Side-chain replacements in an antibody Fv against a viral tail protein

The target is a tail protein from a viral metagenome, possibly a single domain: MVKSVERRYGWETTSFRNKEGVLHNTRGPAIKTDYGGGQWDRTWYASGLRHRAGGPAEENSDGRQWWYTHGKLHRTDGPAVTFPEGNAVGHQFWIDGVPYTKEAFDLQAALMNLQIA

The starting Fv, numbered sequentially along each chain: VH: DVQLQESGPSLVKPSQTLSLTCSVTGDSINAFEWSWIRKFPGNRLEYMGYVNNEDGALYNPSLKSRISITRDTSKNQYYLDLNSVTTEDTATYYCANDRLDYWGQGTLVTVSA VL: DIVLTQSPATLSVTPGNSVSLSCRASQSIGSSLHWYQQKSHESPRLLIKAAKFRLSGIPSRFSGSGSGTDFTLSINSVETEDFGMYFCQQNYVTHWTFGGGTKLEIK

Predicted complex (target, then binder):
Amino acid sequence: MVKSVERRYGWETTSFRNKEGVLHNTRGPAIKTDYGGGQWDRTWYASGLRHRAGGPAEENSDGRQWWYTHGKLHRTDGPAVTFPEGNAVGHQFWIDGVPYTKEAFDLQAALMNLQIA
Amino acid sequence: DVQLQESGPSLVKPSQTLSLTCSVTGDSINAFEWSWIRKFPGNRLEYMGYVNNEDGALYNPSLKSRISITRDTSKNQYYLDLNSVTTEDTATYYCANDRLDYWGQGTLVTVSA
Amino acid sequence: DIVLTQSPATLSVTPGNSVSLSCRASQSIGSSLHWYQQKSHESPRLLIKAAKFRLSGIPSRFSGSGSGTDFTLSINSVETEDFGMYFCQQNYVTHWTFGGGTKLEIK
Repeated sequence: MVKSVERRYGWETTSFRNKEGVLHNTRGPAIKTDYGGGQWDRTWYASGLRHRAGGPAEENSDGRQWWYTHGKLHRTDGPAVTFPEGNAVGHQFWIDGVPYTKEAFDLQAALMNLQIA
Repeated sequence: DVQLQESGPSLVKPSQTLSLTCSVTGDSINAFEWSWIRKFPGNRLEYMGYVNNEDGALYNPSLKSRISITRDTSKNQYYLDLNSVTTEDTATYYCANDRLDYWGQGTLVTVSA
Repeated sequence: DIVLTQSPATLSVTPGNSVSLSCRASQSIGSSLHWYQQKSHESPRLLIKAAKFRLSGIPSRFSGSGSGTDFTLSINSVETEDFGMYFCQQNYVTHWTFGGGTKLEIK
């Protein structure tokens, strides 16, 4: 795993790549940027695809959180796309890259959880 | 340093498929996810969609029934196919990476009978 | 869709003067707003990322401010090479959108 650090006007980006040269980190975000002043972005990748088990694979200091599994928006225990409290944009529900209404999501997630069990 | 260059026809007839190629040099196509953007006459920009490293794509909903973005890692290229074009698809088409900080030079495609 | 409304549509300025360009989002997008410059016959160039952070190589006369719904690109002491189109863009939701643009032209 290769770490790279790049500094620009008042910000720093750290990236981690595997030996094939694609973004990859199993122990943390594969790319993270610190803009200073408490502003930041973090993104998790596994073998070049956005991915994180047990958490959002894309998040920032504004509180935006997007969940991915193997490059696809995905979450079965809640919305895959969430926003800070008080935002007018509603949360979004995605399973395996397919968007769902809340109602359709609840049915689909229940079916998938029964199949896993 | 990453370089992108669009190529394809400058004229397409209505109802045909608009097909463009983006050639990537200076890095592997696997290093990024890749986008298509177009600029209409009158300077309006539209994000068309992107393709990821497993050939999954996310498309602009207004184009979803007509658009395909694909890639060929052996040629280090990715592609735009836009079906059933009309004169309203006349635009300059740009390829770009997923962060929109590397852009091609753009190619004007005119849709005319 | 998140609509980005840029104003004014055209801004005429004498070089040396300062200007402010507005971008207003139809809903809060936090700081997920980016500014691009496009000169005639060129590709868009990213100027400002995340509302206020200049990219490497962008002159210090460019600055961005705002969060939520109201964003401003400021150019202090406009130079002749600054004339062209300016676009804002949001990546807050999955469907990315651009503003309608502001044309900066010589008065």

All structures and changes in binding described here come from a computational model, not from laboratory measurement.

The first mutant changes VH alanine 31 to tyrosine, VH arginine 99 to tyrosine and VL serine 32 to threonine. VH Ala31 grazes target Arg17, VH Arg99 lies near the like-charged target Arg50, and VL Ser32 brushes target Asn60, Asp62 and Arg64. The calculation disfavors the mutant, so the starting design remains the incumbent, the best so far. The model cannot place this Fv reliably, and no single replacement can be blamed.

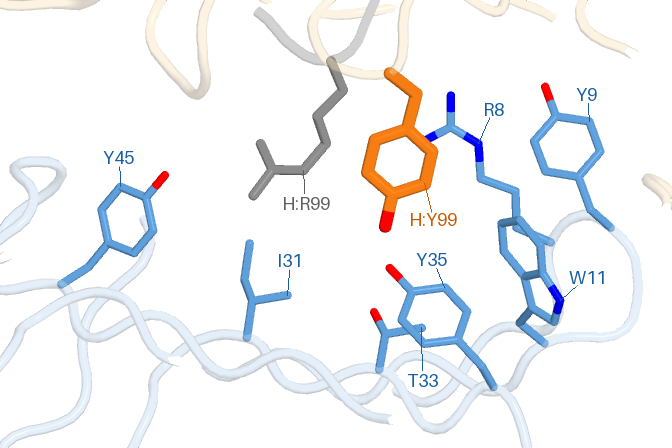
VH arginine 99 to tyrosine near target Trp11, Thr33 and Tyr35, with the old side chain gray, the new one orange and target residues blue. Dashes in these pictures mark polar contacts in a single prediction; the discussion ignores those that don't recur across predictions.

Next comes VL valine 93 to methionine in CDR-L3, where the valine rests against target Phe83. Predicted binding is essentially unchanged, and valine stays. Methionine meets the same ring, which suggests that either nonpolar side chain serves and that extra length adds little.

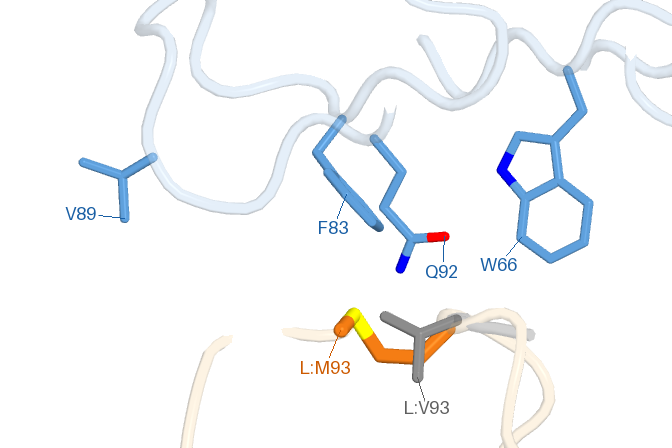
VL valine 93 to methionine, with target Trp66, Phe83 and Val89.

In the same loop, VL histidine 95 to threonine replaces a residue with no persistent target contact. The mutant is superior by the score and becomes the incumbent. Threonine makes no lasting contact either, so the contacts do not explain the gain; an effect on loop shape is one possibility.

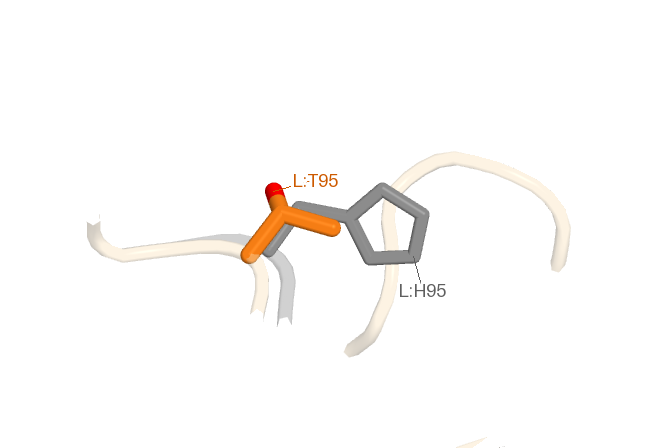
VL histidine 95 to threonine, with no target residue near enough to show.

Another mutant combines VH alanine 31 to aspartate, VH glutamate 54 to asparagine and VL phenylalanine 53 to tyrosine. In the incumbent, the VH Ala31 backbone hydrogen-bonds to target Arg17, VH Glu54 leans on target Leu49, and VL Phe53 lies against target Trp11, Tyr35 and Gln39. Predicted binding is much weaker, and none of the replacements is kept. No dependable complex emerges, leaving the cause unresolved.

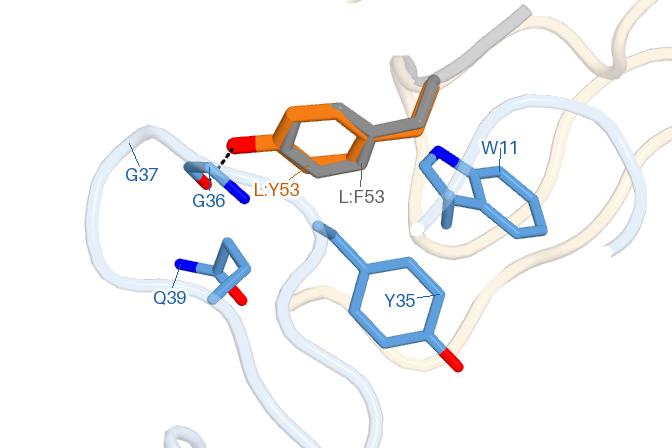
VL phenylalanine 53 to tyrosine, with target Trp11, Tyr35 and Gln39.

Three VL replacements follow together: glycine 30 to serine in CDR-L1, and phenylalanine 53 to leucine and serine 56 to threonine in CDR-L2. VL Gly30 just reaches target Asp62, VL Phe53 meets target Trp11, Tyr35 and Gln39, and VL Ser56 rests on target Tyr9, with a hydrogen bond between their backbones. The calculation favors this mutant, and all three are carried forward.

VL Ser30 still only skims target Asp62, while VL Leu53 fits against target Tyr35, Gly36 and Gln39. VL Thr56 keeps the serine's contacts and adds hydrogen bonds to the backbone of target Tyr9 and Gly10. Elsewhere, VH Asp101 and VL Leu46 settle against target Trp11, and VL Ser32 bonds to target Arg64, although VH Ala31, VH Asn52 and VL Ser31 lose contacts. A closer fit around target residues 9 to 11 may explain the gain, but this mutant cannot apportion the credit.

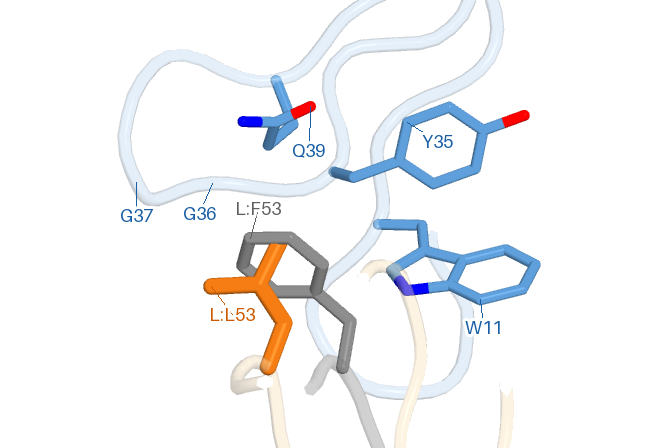
VL phenylalanine 53 to leucine, with target Trp11, Tyr35, Gly36 and Gln39.

In CDR-H1, VH glutamate 33 to phenylalanine replaces a residue that forms a salt bridge with target Arg50. The two designs are about level by the score, so glutamate remains. The ring lies against the arginine, and since aromatic faces pair well with guanidinium groups, this contact may offset the lost charge pair.

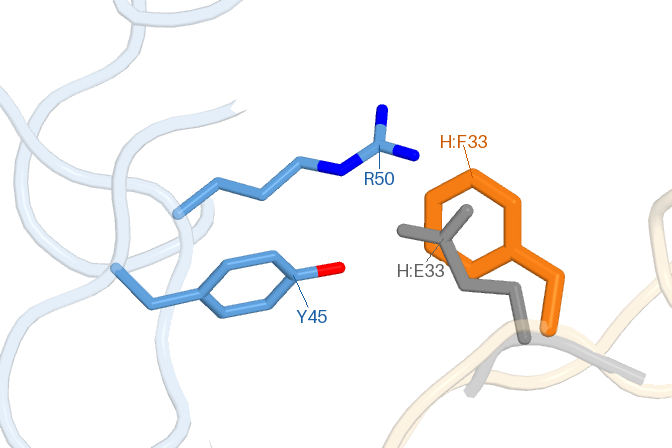
VH glutamate 33 to phenylalanine, with target Tyr45 and Arg50.

VL serine 32 to arginine alters a CDR-L1 residue that hydrogen-bonds to target Asp62 and Arg64. Predicted binding is weaker, and serine is retained. The arginine forms salt bridges with target Asp41 and Asp62 but also presses against the positive target Arg64, and contacts with target Trp11, Gly36 and Gln39 are lost elsewhere. Repulsion and bulk probably outweigh the new bridges. A small hydroxyl, able to both donate and accept hydrogen bonds, seems better suited to this patch of mixed charge.

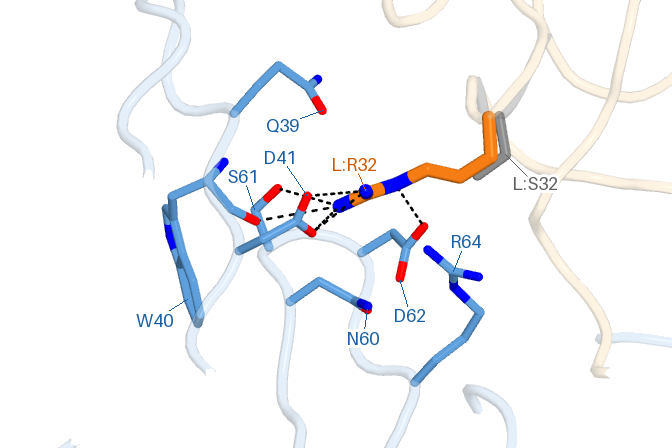
VL serine 32 to arginine, with target Asp41, Asn60, Asp62 and Arg64.

In CDR-L2, VL leucine 55 to tyrosine changes a side chain nestled against target Tyr9 and Trp11. The calculation strongly disfavors it, and the incumbent stands. The model finds no trustworthy arrangement for the mutant, so it is only an inference that the larger, more polar ring suits this aromatic patch less well.

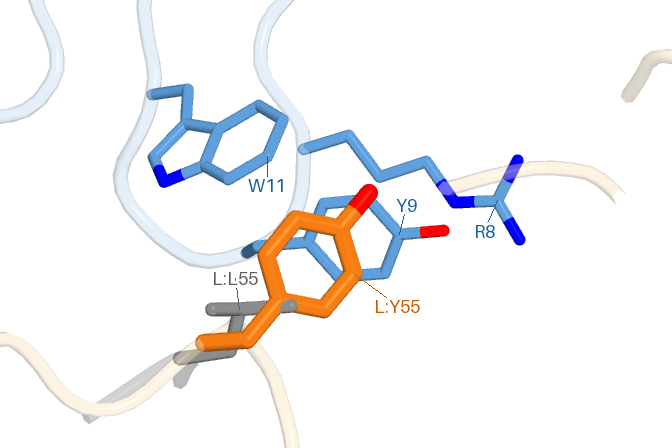
VL leucine 55 to tyrosine, overlaid on the incumbent's pose, with target Arg8, Tyr9 and Trp11.

VH glycine 56 to alanine adds a methyl group at a CDR-H2 position with no stable target contact. The mutant is inferior by the score and is set aside. Alanine gains no contact, while VH Asn53 loses its hydrogen bond to the backbone of target Gly48 and VH Asp101 leaves target Trp11. Glycine may permit a loop conformation that alanine strains.

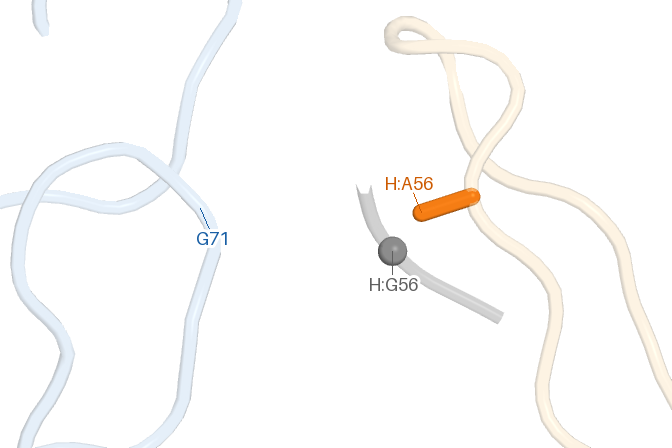
VH glycine 56 to alanine, with target Gly71.

The next mutant joins VH glutamate 33 to leucine, VH aspartate 101 to leucine and VL threonine 56 to leucine. VH Glu33 pairs with target Arg50, VH Asp101 in CDR-H3 hydrogen-bonds to target Tyr9 and touches Trp11, and VL Thr56 bonds to the backbone of target Tyr9 and Gly10. Predicted binding is weaker, so the polar residues stay. VH Leu33 hardly reaches the arginine, and the other leucines keep their aromatic neighbors but lose the hydrogen bonds. Nonpolar contact apparently fails to compensate, though the individual costs are unknown.

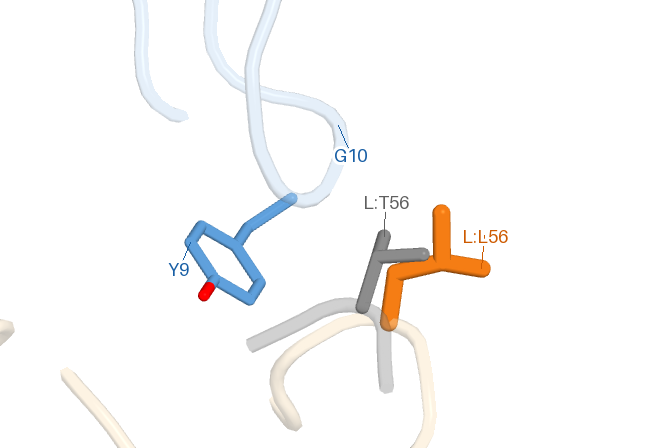
VL threonine 56 to leucine, with target Tyr9 and Gly10.

VL glutamine 27 to leucine concerns a CDR-L1 residue lying against target Val89. This replacement is favored by the calculation and enters the incumbent. Leucine touches the same valine, plausibly a better match for a nonpolar partner than an amide is. The gain comes despite the loss of the bond from VH Asn53 to target Gly48.

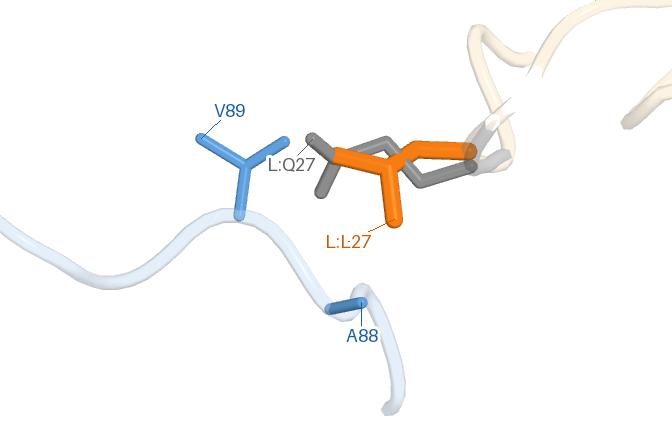
VL glutamine 27 to leucine, with target Ala88 and Val89.

In CDR-H1, VH phenylalanine 32 to leucine replaces a ring that makes only glancing contact with target Glu6. Predicted binding is stronger, making this mutant the incumbent. Leucine sits against target Ile31, and nearby VH Asn30 now touches target Thr13 and hydrogen-bonds to target Glu6 and Ser15, while VH Arg99 gives up a salt bridge to that glutamate. The smaller side chain may let the loop settle onto the target's strands.

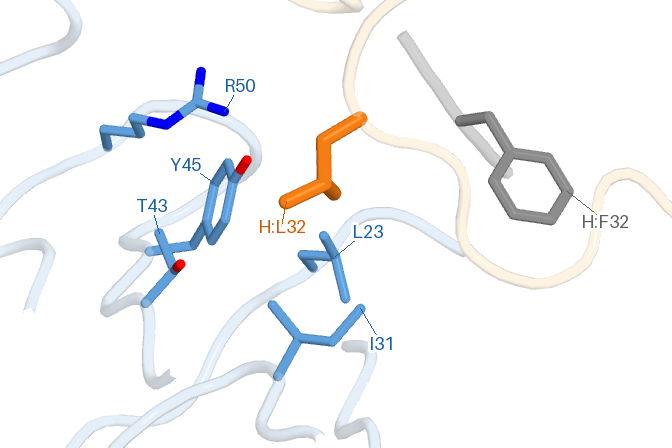
VH phenylalanine 32 to leucine, with the earlier Fv overlaid on the mutant's pose, near target Leu23, Ile31 and Tyr45.

VH isoleucine 29 to tryptophan, VH asparagine 52 to aspartate and VL leucine 55 to tyrosine are tested together. VH Ile29 has no regular partner on the target, VH Asn52 brushes target Arg50, and VL Leu55 contacts target Tyr9 and Trp11. The mutant is far inferior by the score and is dropped. VH Trp29 and VH Asp52 only graze target Glu6 and Arg50, respectively, and VL Tyr55 keeps the leucine's partners. VH Tyr102 shifts from target Arg8 to Tyr9, which now hydrogen-bonds to VH Asp1 in place of VH Asp101. VL Tyr55 is a suspect, given its earlier result alone, but the other replacements may contribute.

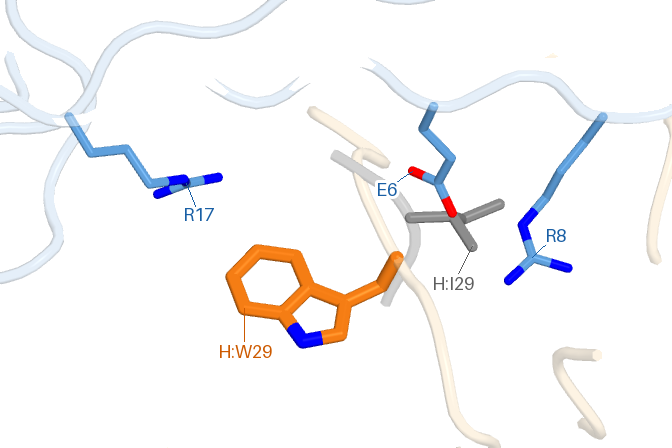
VH isoleucine 29 to tryptophan, with target Glu6, Arg8 and Arg17.

Another combination is VH leucine 32 to isoleucine, VL leucine 53 to threonine and VL asparagine 91 to leucine. VH Leu32 touches target Ile31, VL Leu53 meets target Tyr35, Gly36 and Gln39, and the VL Asn91 backbone hydrogen-bonds to target Arg64. Predicted binding is much weaker, and the incumbent holds. Side chains that branch close to the backbone may substitute poorly for these leucines, but the modelled complex is too uncertain to show a cause.

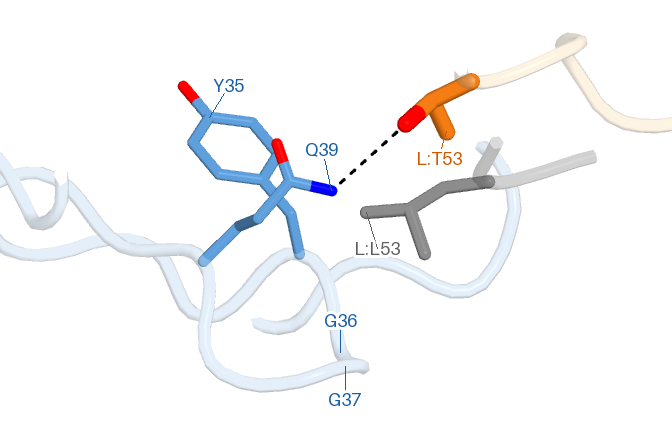
VL leucine 53 to threonine, with target Tyr35, Gly36 and Gln39.

VL leucine 53 to phenylalanine restores the starting residue where leucine contacts target Tyr35, Gly36 and Gln39. The calculation disfavors the reversal, so leucine stays. The ring meets target Gly37 and Gln39 but not Tyr35 or Gly36, and VH Arg99 comes near the like-charged target Arg8. This single replacement isolates a preference for leucine in the present background, probably a matter of shape.

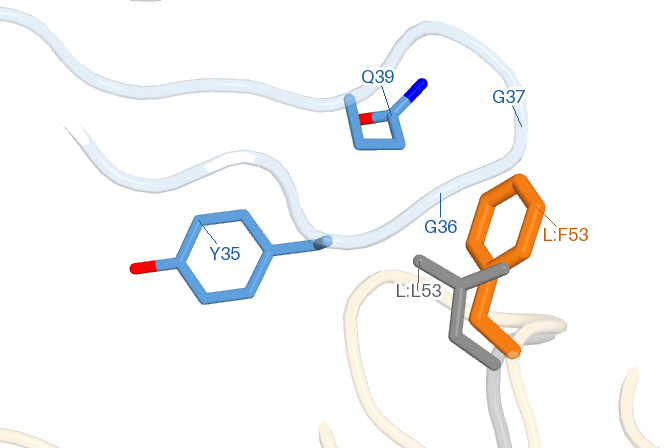
VL leucine 53 to phenylalanine, with target Tyr35, Gly36, Gly37 and Gln39.

The best design overall carries VH Leu32 together with VL Leu27, Ser30, Leu53, Thr56 and Thr95. Its predicted binding is much stronger than that of the starting Fv, and its interface is modelled with confidence.

Its sequence is: VH: DVQLQESGPSLVKPSQTLSLTCSVTGDSINALEWSWIRKFPGNRLEYMGYVNNEDGALYNPSLKSRISITRDTSKNQYYLDLNSVTTEDTATYYCANDRLDYWGQGTLVTVSA VL: DIVLTQSPATLSVTPGNSVSLSCRASLSISSSLHWYQQKSHESPRLLIKAAKLRLTGIPSRFSGSGSGTDFTLSINSVETEDFGMYFCQQNYVTTWTFGGGTKLEIK

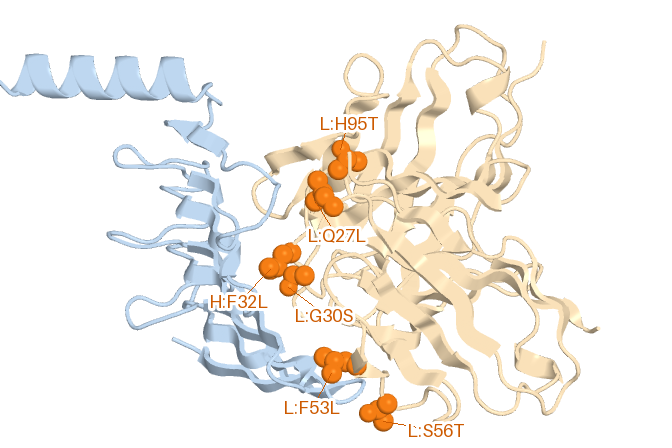
The whole final complex, with the target pale blue, the Fv pale orange and side chains that differ from the start as orange spheres.

Against this target, the predictions favor medium-sized aliphatic side chains at several nonpolar contacts: VL Leu55 on target Tyr9 and Trp11, VL Leu53 beside target Tyr35, VL Leu27 on target Val89, and VH Leu32 on target Ile31. They favor small hydroxyl residues at polar sites, with VL Ser32 between target Asp62 and Arg64 and, less certainly, VL Thr56 at the backbone of target Tyr9 and Gly10. VL Thr95 and VH Gly56 are preferred even without steady contact.

The modelled interface also draws on VH Asn30, Arg99, Asp101 and Tyr102 around the target's N-terminal strands, VH Glu54 at target Arg50, and VL Tyr92 among target Arg64, Phe83 and Asn87, although none is tested alone. There is latitude at VH 33, for glutamate or phenylalanine, and at VL 93, for valine or methionine. The predictions argue against tyrosine at VL 55, phenylalanine at VL 53 or VH 32, arginine at VL 32, and the wholesale exchange of polar contacts for leucines.